# Side-chain substitutions in a nanobody against a DUF4440 protein

A surface that mixes hydrophobic and charged groups poses a chemical problem: a binder must shield the former from water without leaving the latter buried and unpaired. The site considered here, formed by helices, strands and loops of a DUF4440 domain-containing protein from Bacillaceae, posed this problem to a 125-residue nanobody. All structures and binding effects were model predictions, and experiments might show otherwise.

Target sequence: MDTDFAVLQNTFKKLEECLLQPEIRKSAEELDQLLADDFLEITSTGKRKDKRDCMDGLDIPEMKLSHFSIRILGEGIVQTIYTIQIFERKTLRSSIWRFDGLRWQMIFHQGTVAE

Starting nanobody: QVQLQESGGGLVQAGGSLRLSCTTSGFIGLLNQISWFRQAPGEEREFVGAIRLSTGKTDYADSVKGRFTISRDNAKNTFYLQMNSLKTEDTAVYYCAALRPGYVYTRDERHMAYWGQGTQVTVSS

The predicted pose of the binder on its target:
């Protein structure tokens, strides 16, 4: 049980790290594969964005992921929770991923500025 | 980005053996499955075999099962396709490919994100 959970946690850590890569963040093809058509984001500044808003590319600042964990919310539904450091600023992040029978795609992401 | 490069192809007599290599470089943390495909002239590309990186489990097309073996060199980011008891119908260009992030195991070439350039294997009678 713990071994299976650790494998799953590492799988989602890799997916979140994939979305941090400049090559992925600037690629419409890769973003189309990783984001669900109903994707919704709430930014750390309180704005709502959808998949269309992301398809022109994402910002590519240096981002460091830490304190990564997952929660299994149901069959084919996983929540990620982690910290992103950008320069001196921290944000707490959460995403929800959905399995569609073939692949995992992100359906939700939210960032919150941490003190 | 991930880059894949095959090597080890060549000419071999039927019944012989060859070992192909697939060397990976770049951000290899993305990799979850390495697959081998092949394409003979005028034919569709076909699945040969795959290895899941998280478990080491292997899978093979029926046409090569028992003759071909996939393995990994953990000290180097290299994967091997050991081909034994080669037949003339094994003549093809062989490709290694990496599964697109987010996908779970599949044999479908359309779900591969990264491909090598291919290496020619010719089996003479």
């Amino acid at each position: 049980m713990d071994t299976d959970f650790a494998v799953l946690q590492n799988t989602f850590k890799k997916l979140e790290e994939c979305l941090l890569q400049p090559e992925i963040r600037k690629s419409a093809e890769e973003l189309d594969q990783l984001l669900a058509d109903d994707f919704l984001e709430i930014t750390s500044t309180g704005k709502r964005k959808d998949k269309r808003d992301c398809m022109d590319g994402l910002d590519i600042p240096e981002m460091k992921l830490s304190h990564f964990s997952i929660r299994i919310l149901g069959e084919g539904i996983v929540q990620t929770i982690y910290t992103i450091q950008i320069f001196e600023r921290k944000t707490l992040r959460s995403s929800i991923w959905r399995f569609d029978g073939l692949r995992w795609q992100m359906i939700f992401h939210q960032g919150t500025v941490a003190e | 980005q991930v880059q894949l490069q095959e090597s080890g192809g060549g000419l071999v007599q039927a019944g012989g053996s060859l070992r192909l290599s697939c060397t990976t470089s770049g951000f290899i943390g993305l990799l979850n499955q390495i697959s081998w495909f092949r394409q003979a002239p005028g034919e569709e590309r076909e699945f040969v075999g795959a290895i899941r990186l998280s478990t080491g489990k292997t899978d093979y097309a029926d046409s090569v099962k028992g003759r071909f073996t996939i393995s990994r060199d953990n000290a180097k980011n290299t994967f091997y396709l050991q081909m034994n008891s080669l037949k003339t119908e094994d003549t093809a260009v062989y490709y290694c490919a990496a599964l697109r992030p987010g996908y779970v195991y599949t044999r479908d070439e359309r779900h591969m994100a990264y491909w090598g350039q291919g290496t020619q294997v010719t089996v003479s009678s």

Residues were numbered sequentially along each chain, not by an antibody convention. The starting binder made contact mainly through its third complementarity-determining region (CDR3), with help from CDR1. Each mutant was compared with the template, meaning the best design up to that point.

## R100H

Introduced into CDR3, R100H was a severe setback for predicted binding. The arginine had formed salt bridges with target E29 and E30 and rested against Q33, whereas the mutant could not be placed reliably. Histidine, shorter and mostly uncharged, probably could not satisfy this acidic helix.

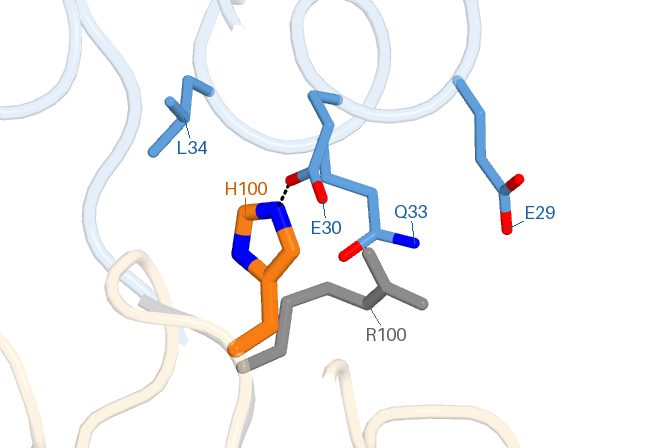
R100H near target E29, E30 and Q33, with the old side chain gray, the new one orange and target residues blue. Here and below, any dashes link polar atoms that lie close in one sampled model; the discussion ignores those that don't recur across predictions.

## Y103S

Predicted binding by the Y103S mutant trailed far behind that of the template. This CDR3 tyrosine had hydrogen-bonded to target Q33 and R103 while lying against L102 and R103. Serine kept a hydroxyl but presumably lacked the ring's reach and surface, and no dependable binding mode emerged.

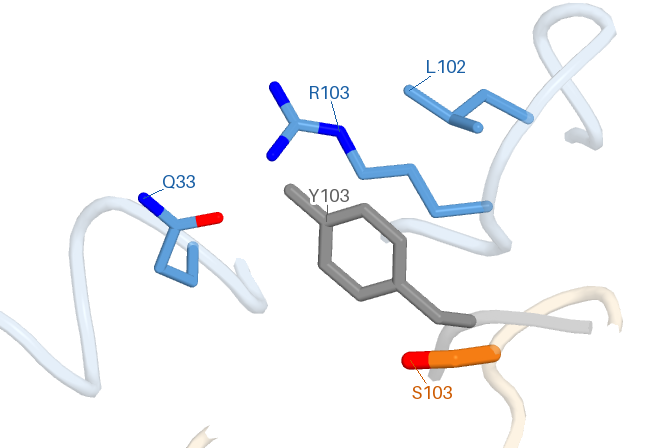
Y103S, superimposed on the template's pose, beside target Q33, L102 and R103.

## R100D

Taken alone, the R100D mutant was expected to bind far less tightly than the template. Its position on the target was uncertain, but a carboxylate in place of arginine would probably exchange attraction to target E29 and E30 for repulsion.

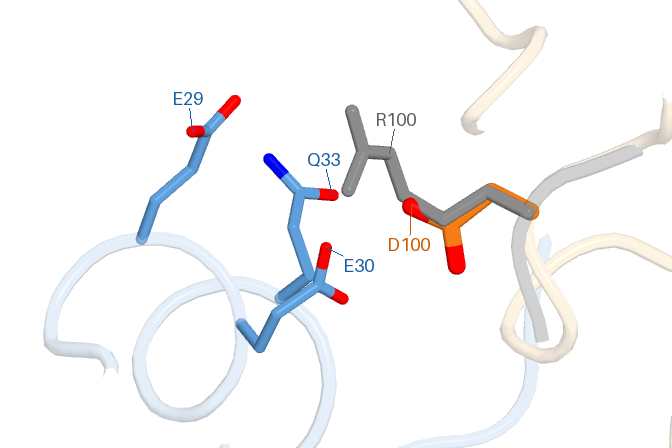
R100D, superimposed on the template's pose, beside target E29, E30 and Q33.

## P101W

P101W seemed to diminish the computed affinity. The CDR3 proline had sat against target C18, on a helix. The large indole may have been hard to accommodate there, although the mutant gave no trustworthy arrangement in which to check this.

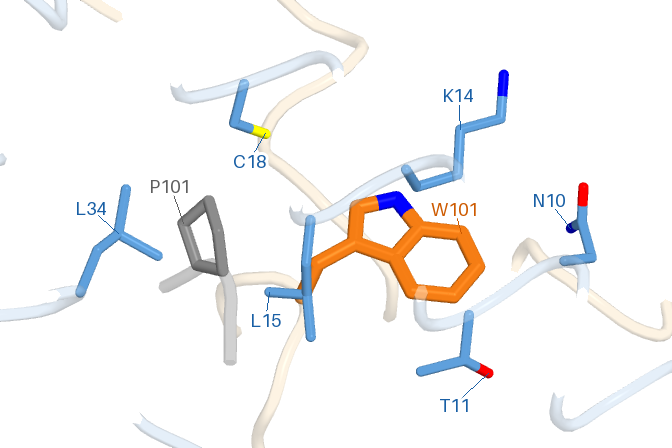
P101W among target T11, K14, L15 and C18.

## V104Y

With V104Y, modelled binding became much worse. The CDR3 valine had contacted target F99 and shared a main-chain hydrogen bond with target L102. The mutant had no well-defined placement, possibly because tyrosine was too bulky for such a close approach of the backbones.

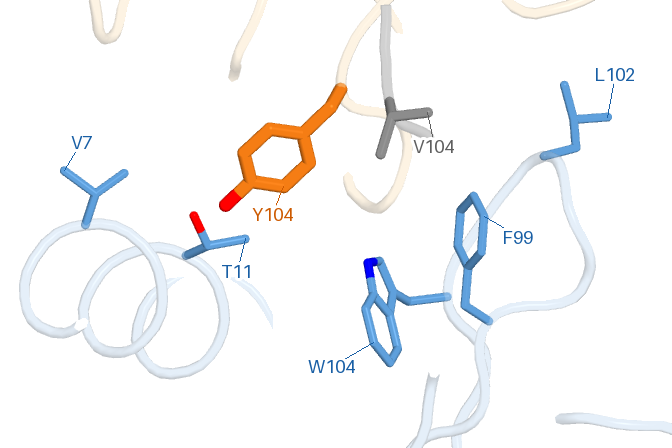
V104Y, overlaid on the template's pose, near target F99, L102 and W104.

## V104F

For the binder carrying V104F, predicted association was strongly disfavored relative to the template. Again, no reliable complex replaced the one in which valine met target F99 and L102. Since phenylalanine lacks tyrosine's hydroxyl, their shared ring was the likelier obstacle.

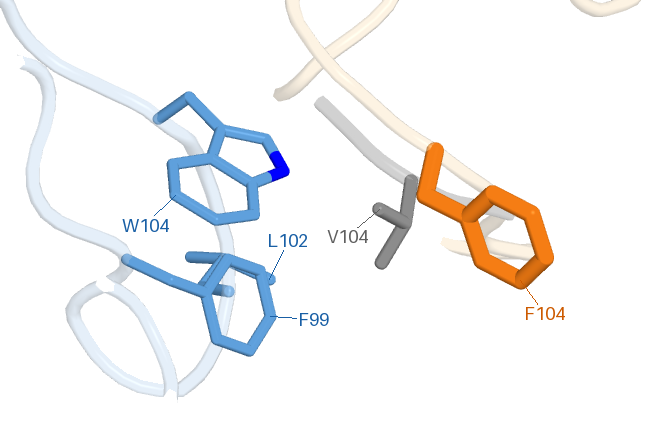
V104F, overlaid on the template's pose, near target F99, L102 and W104.

## L30T

Introduced into CDR1, L30T was neutral for predicted binding. Threonine contacted target C18 just as leucine had, suggesting that this contact did not require a large hydrophobic group. The starting design remained the template.

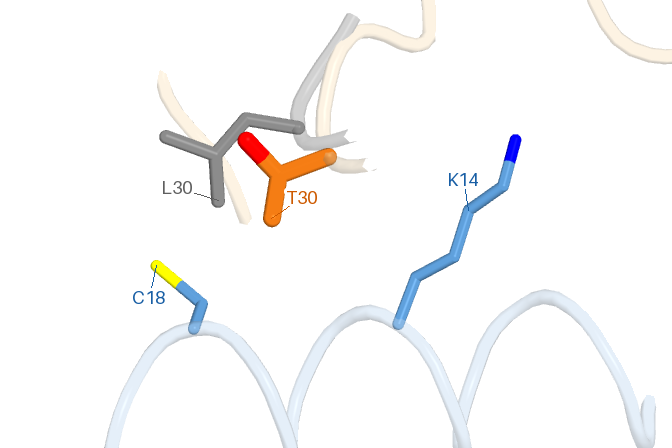
L30T beside target K14 and C18.

## P101L

Computed binding by the P101L mutant surpassed that of the template. Whereas proline had met target C18, leucine lay against K14 and L15. The binder also shifted, bringing its T55, in CDR2, onto target V7 and its V104 against target L102. A flexible aliphatic group may have fitted this helical face better than proline or tryptophan, although the shift could also have contributed. P101L was carried forward.

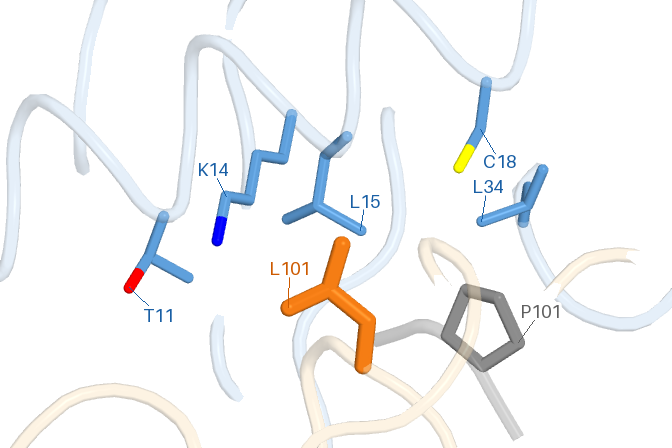
P101L among target T11, K14, L15 and C18.

## Y103H

On its own, Y103H was predicted to give much weaker binding than the new template. Histidine preserved tyrosine's packing against target L102 and R103 but lost the hydrogen bonds to Q33 and R103. An aromatic ring alone therefore appeared insufficient.

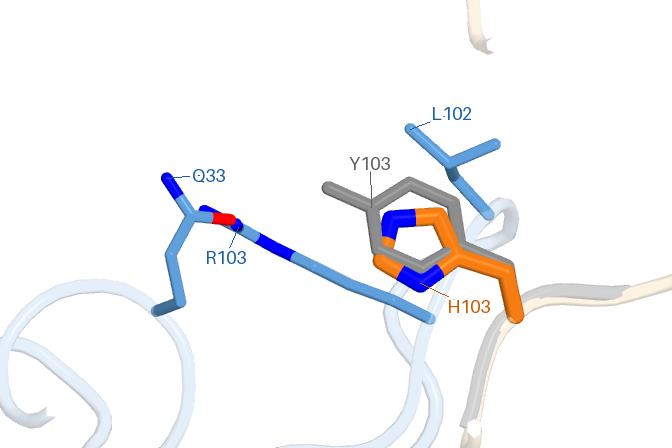
Y103H beside target Q33, L102 and R103.

## I28T

I28T seemed to enhance the modelled affinity and was retained in the template. Neither residue at this CDR1 position touched the target consistently, although binder L30 recovered its earlier contact with target C18. An indirect effect on the loop was plausible, but direct contacts did not explain the gain.

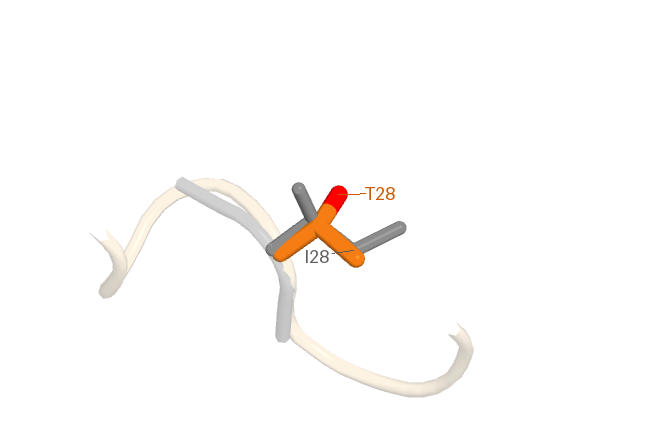
I28T, with no target residue near enough to be drawn.

## G102N

In the case of G102N, predicted binding improved. The CDR3 glycine had offered only a main-chain hydrogen bond to target W104. Asparagine kept it, packed against target L15, L34 and W104, and hydrogen-bonded to the backbone of Q33 and W104. Binder R100 also regained its salt bridge with target E29. The amide probably suited this hydrophobic setting because it filled space while finding polar partners in the backbone. This mutant became the template.

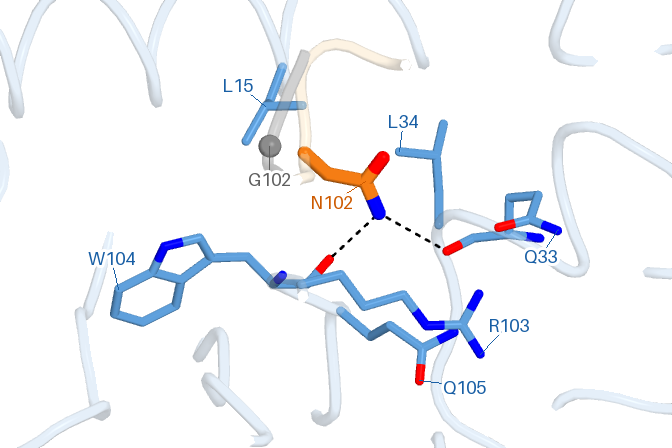
G102N among target L15, Q33, L34 and W104.

## Y103G

For the binder carrying Y103G, computed association was far less favorable than for the template. Glycine lost the hydrogen bonds to target Q33 and R103 and only grazed L102 and R103, while binder V104 ceased to pack against target L102. The tyrosine may thus also have steadied its neighbor.

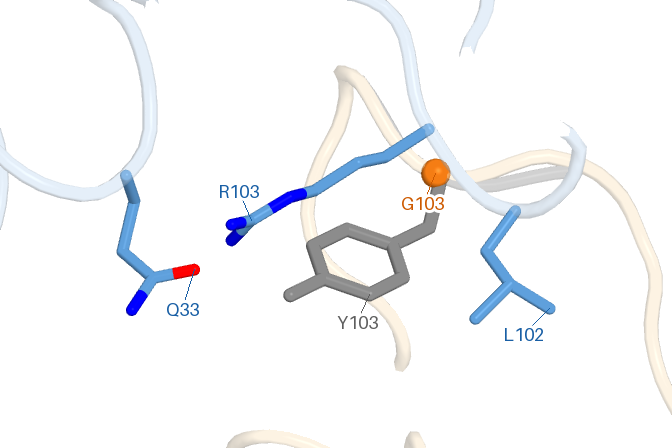
Y103G beside target Q33, L102 and R103.

## V104A

Introduced into the template, V104A was an improvement for predicted binding and was kept. Alanine gave up valine's packing against target L102 but preserved the main-chain hydrogen bond to it and the contact with F99. Together with the aromatic substitutions, this suggested a cramped position where a methyl group let the backbones pair more comfortably.

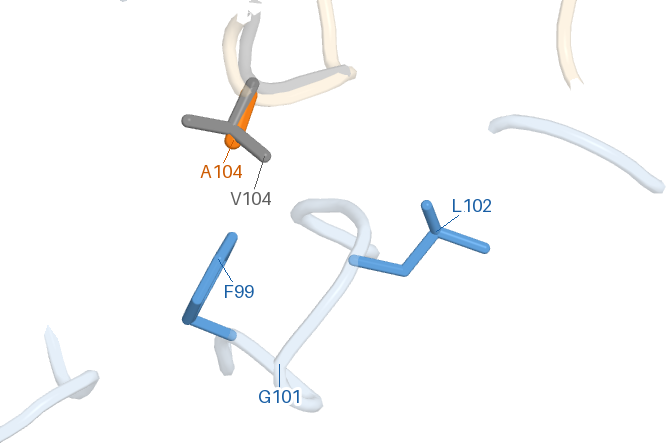
V104A near target F99, G101 and L102.

## Y103R

Modelled binding by the Y103R mutant fell short of that of the template. The binder's new arginine still lay against the target's R103, but tyrosine's hydrogen bonds and its contact with target L102 were gone. The proximity of like charges probably added a penalty.

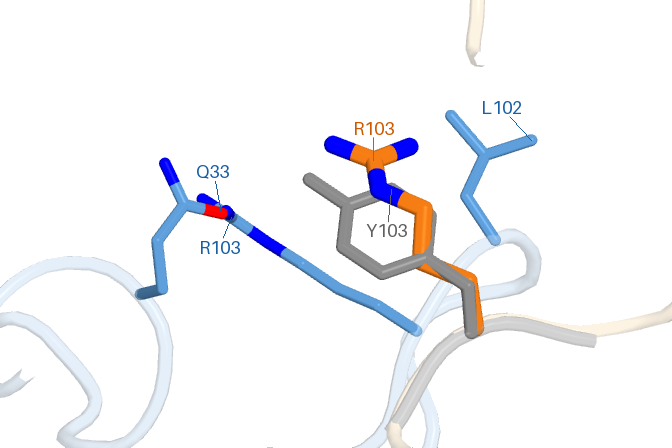
Binder substitution Y103R beside target Q33, L102 and R103.

## S54D

Taken alone, the S54D mutant was expected to bind about as tightly as the template. The CDR2 serine had only brushed target V7 and T11, whereas aspartate settled against V7. A carboxylate presumably gained little from a hydrophobic neighbor, and the substitution was not kept.

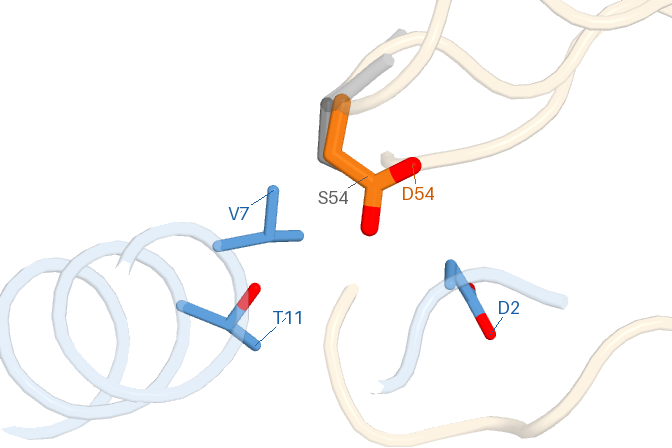
S54D near target D2, V7 and T11.

## G29I

G29I seemed to leave the predicted affinity intact. In CDR1, isoleucine turned glycine's marginal contact with target C18 into packing, and binder F27 gained a contact with target E23. These additions brought no evident benefit, so the template was unchanged.

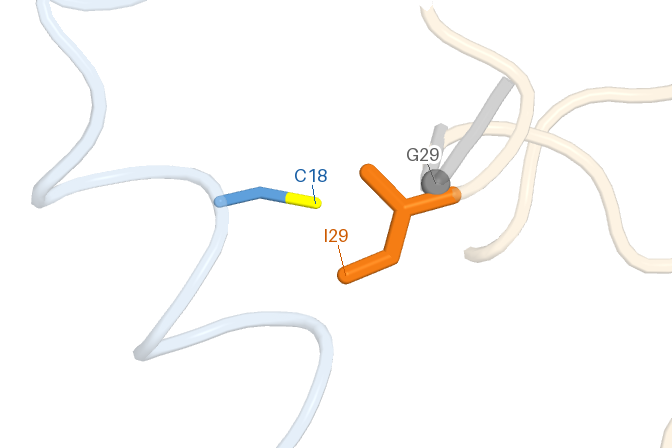
G29I beside target C18.

## L30N

With L30N, computed binding stayed about where it was, and the substitution was not adopted. In this template the leucine rested on target I24 and E30, whereas asparagine merely skimmed these residues and C18. As with L30T, the position appeared tolerant of a more polar side chain.

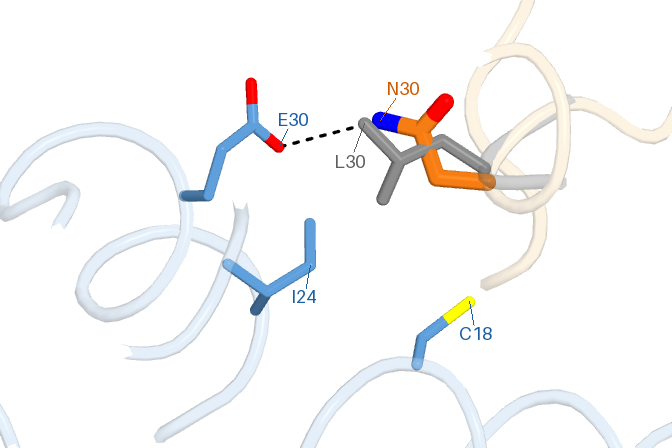
L30N near target C18, I24 and E30.

## The resulting design and the target's preferences

The best design combined I28T, P101L, G102N and V104A. Its modelled interface was well defined, and it was predicted to bind far better than the starting nanobody.

Final sequence: QVQLQESGGGLVQAGGSLRLSCTTSGFTGLLNQISWFRQAPGEEREFVGAIRLSTGKTDYADSVKGRFTISRDNAKNTFYLQMNSLKTEDTAVYYCAALRLNYAYTRDERHMAYWGQGTQVTVSS

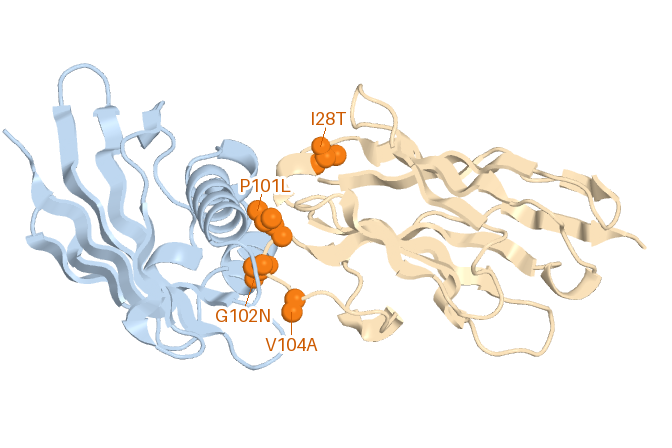
The final complex, with the target pale blue, the binder pale orange and side chains that differ from the start as orange spheres.

The predictions favored an interface carried by binder positions 100 to 104. Position 100 called for arginine facing target E29 and E30, and position 101 for an aliphatic leucine along target T11, K14 and L15. At 102, asparagine combined packing with hydrogen bonds to the target backbone. At 103, tyrosine outperformed every replacement tried, probably by uniting a ring with a well-placed hydroxyl, and at 104 a small alanine was preferred beside target F99.

Outside this stretch, threonine was favored at binder position 28 for unclear reasons, while the substitutions tried at 29, 30 and 54 made little difference. The predictions argued against removing the binder's positive charge at 100, replacing its tyrosine at 103, or placing bulky aromatic groups at 101 or 104.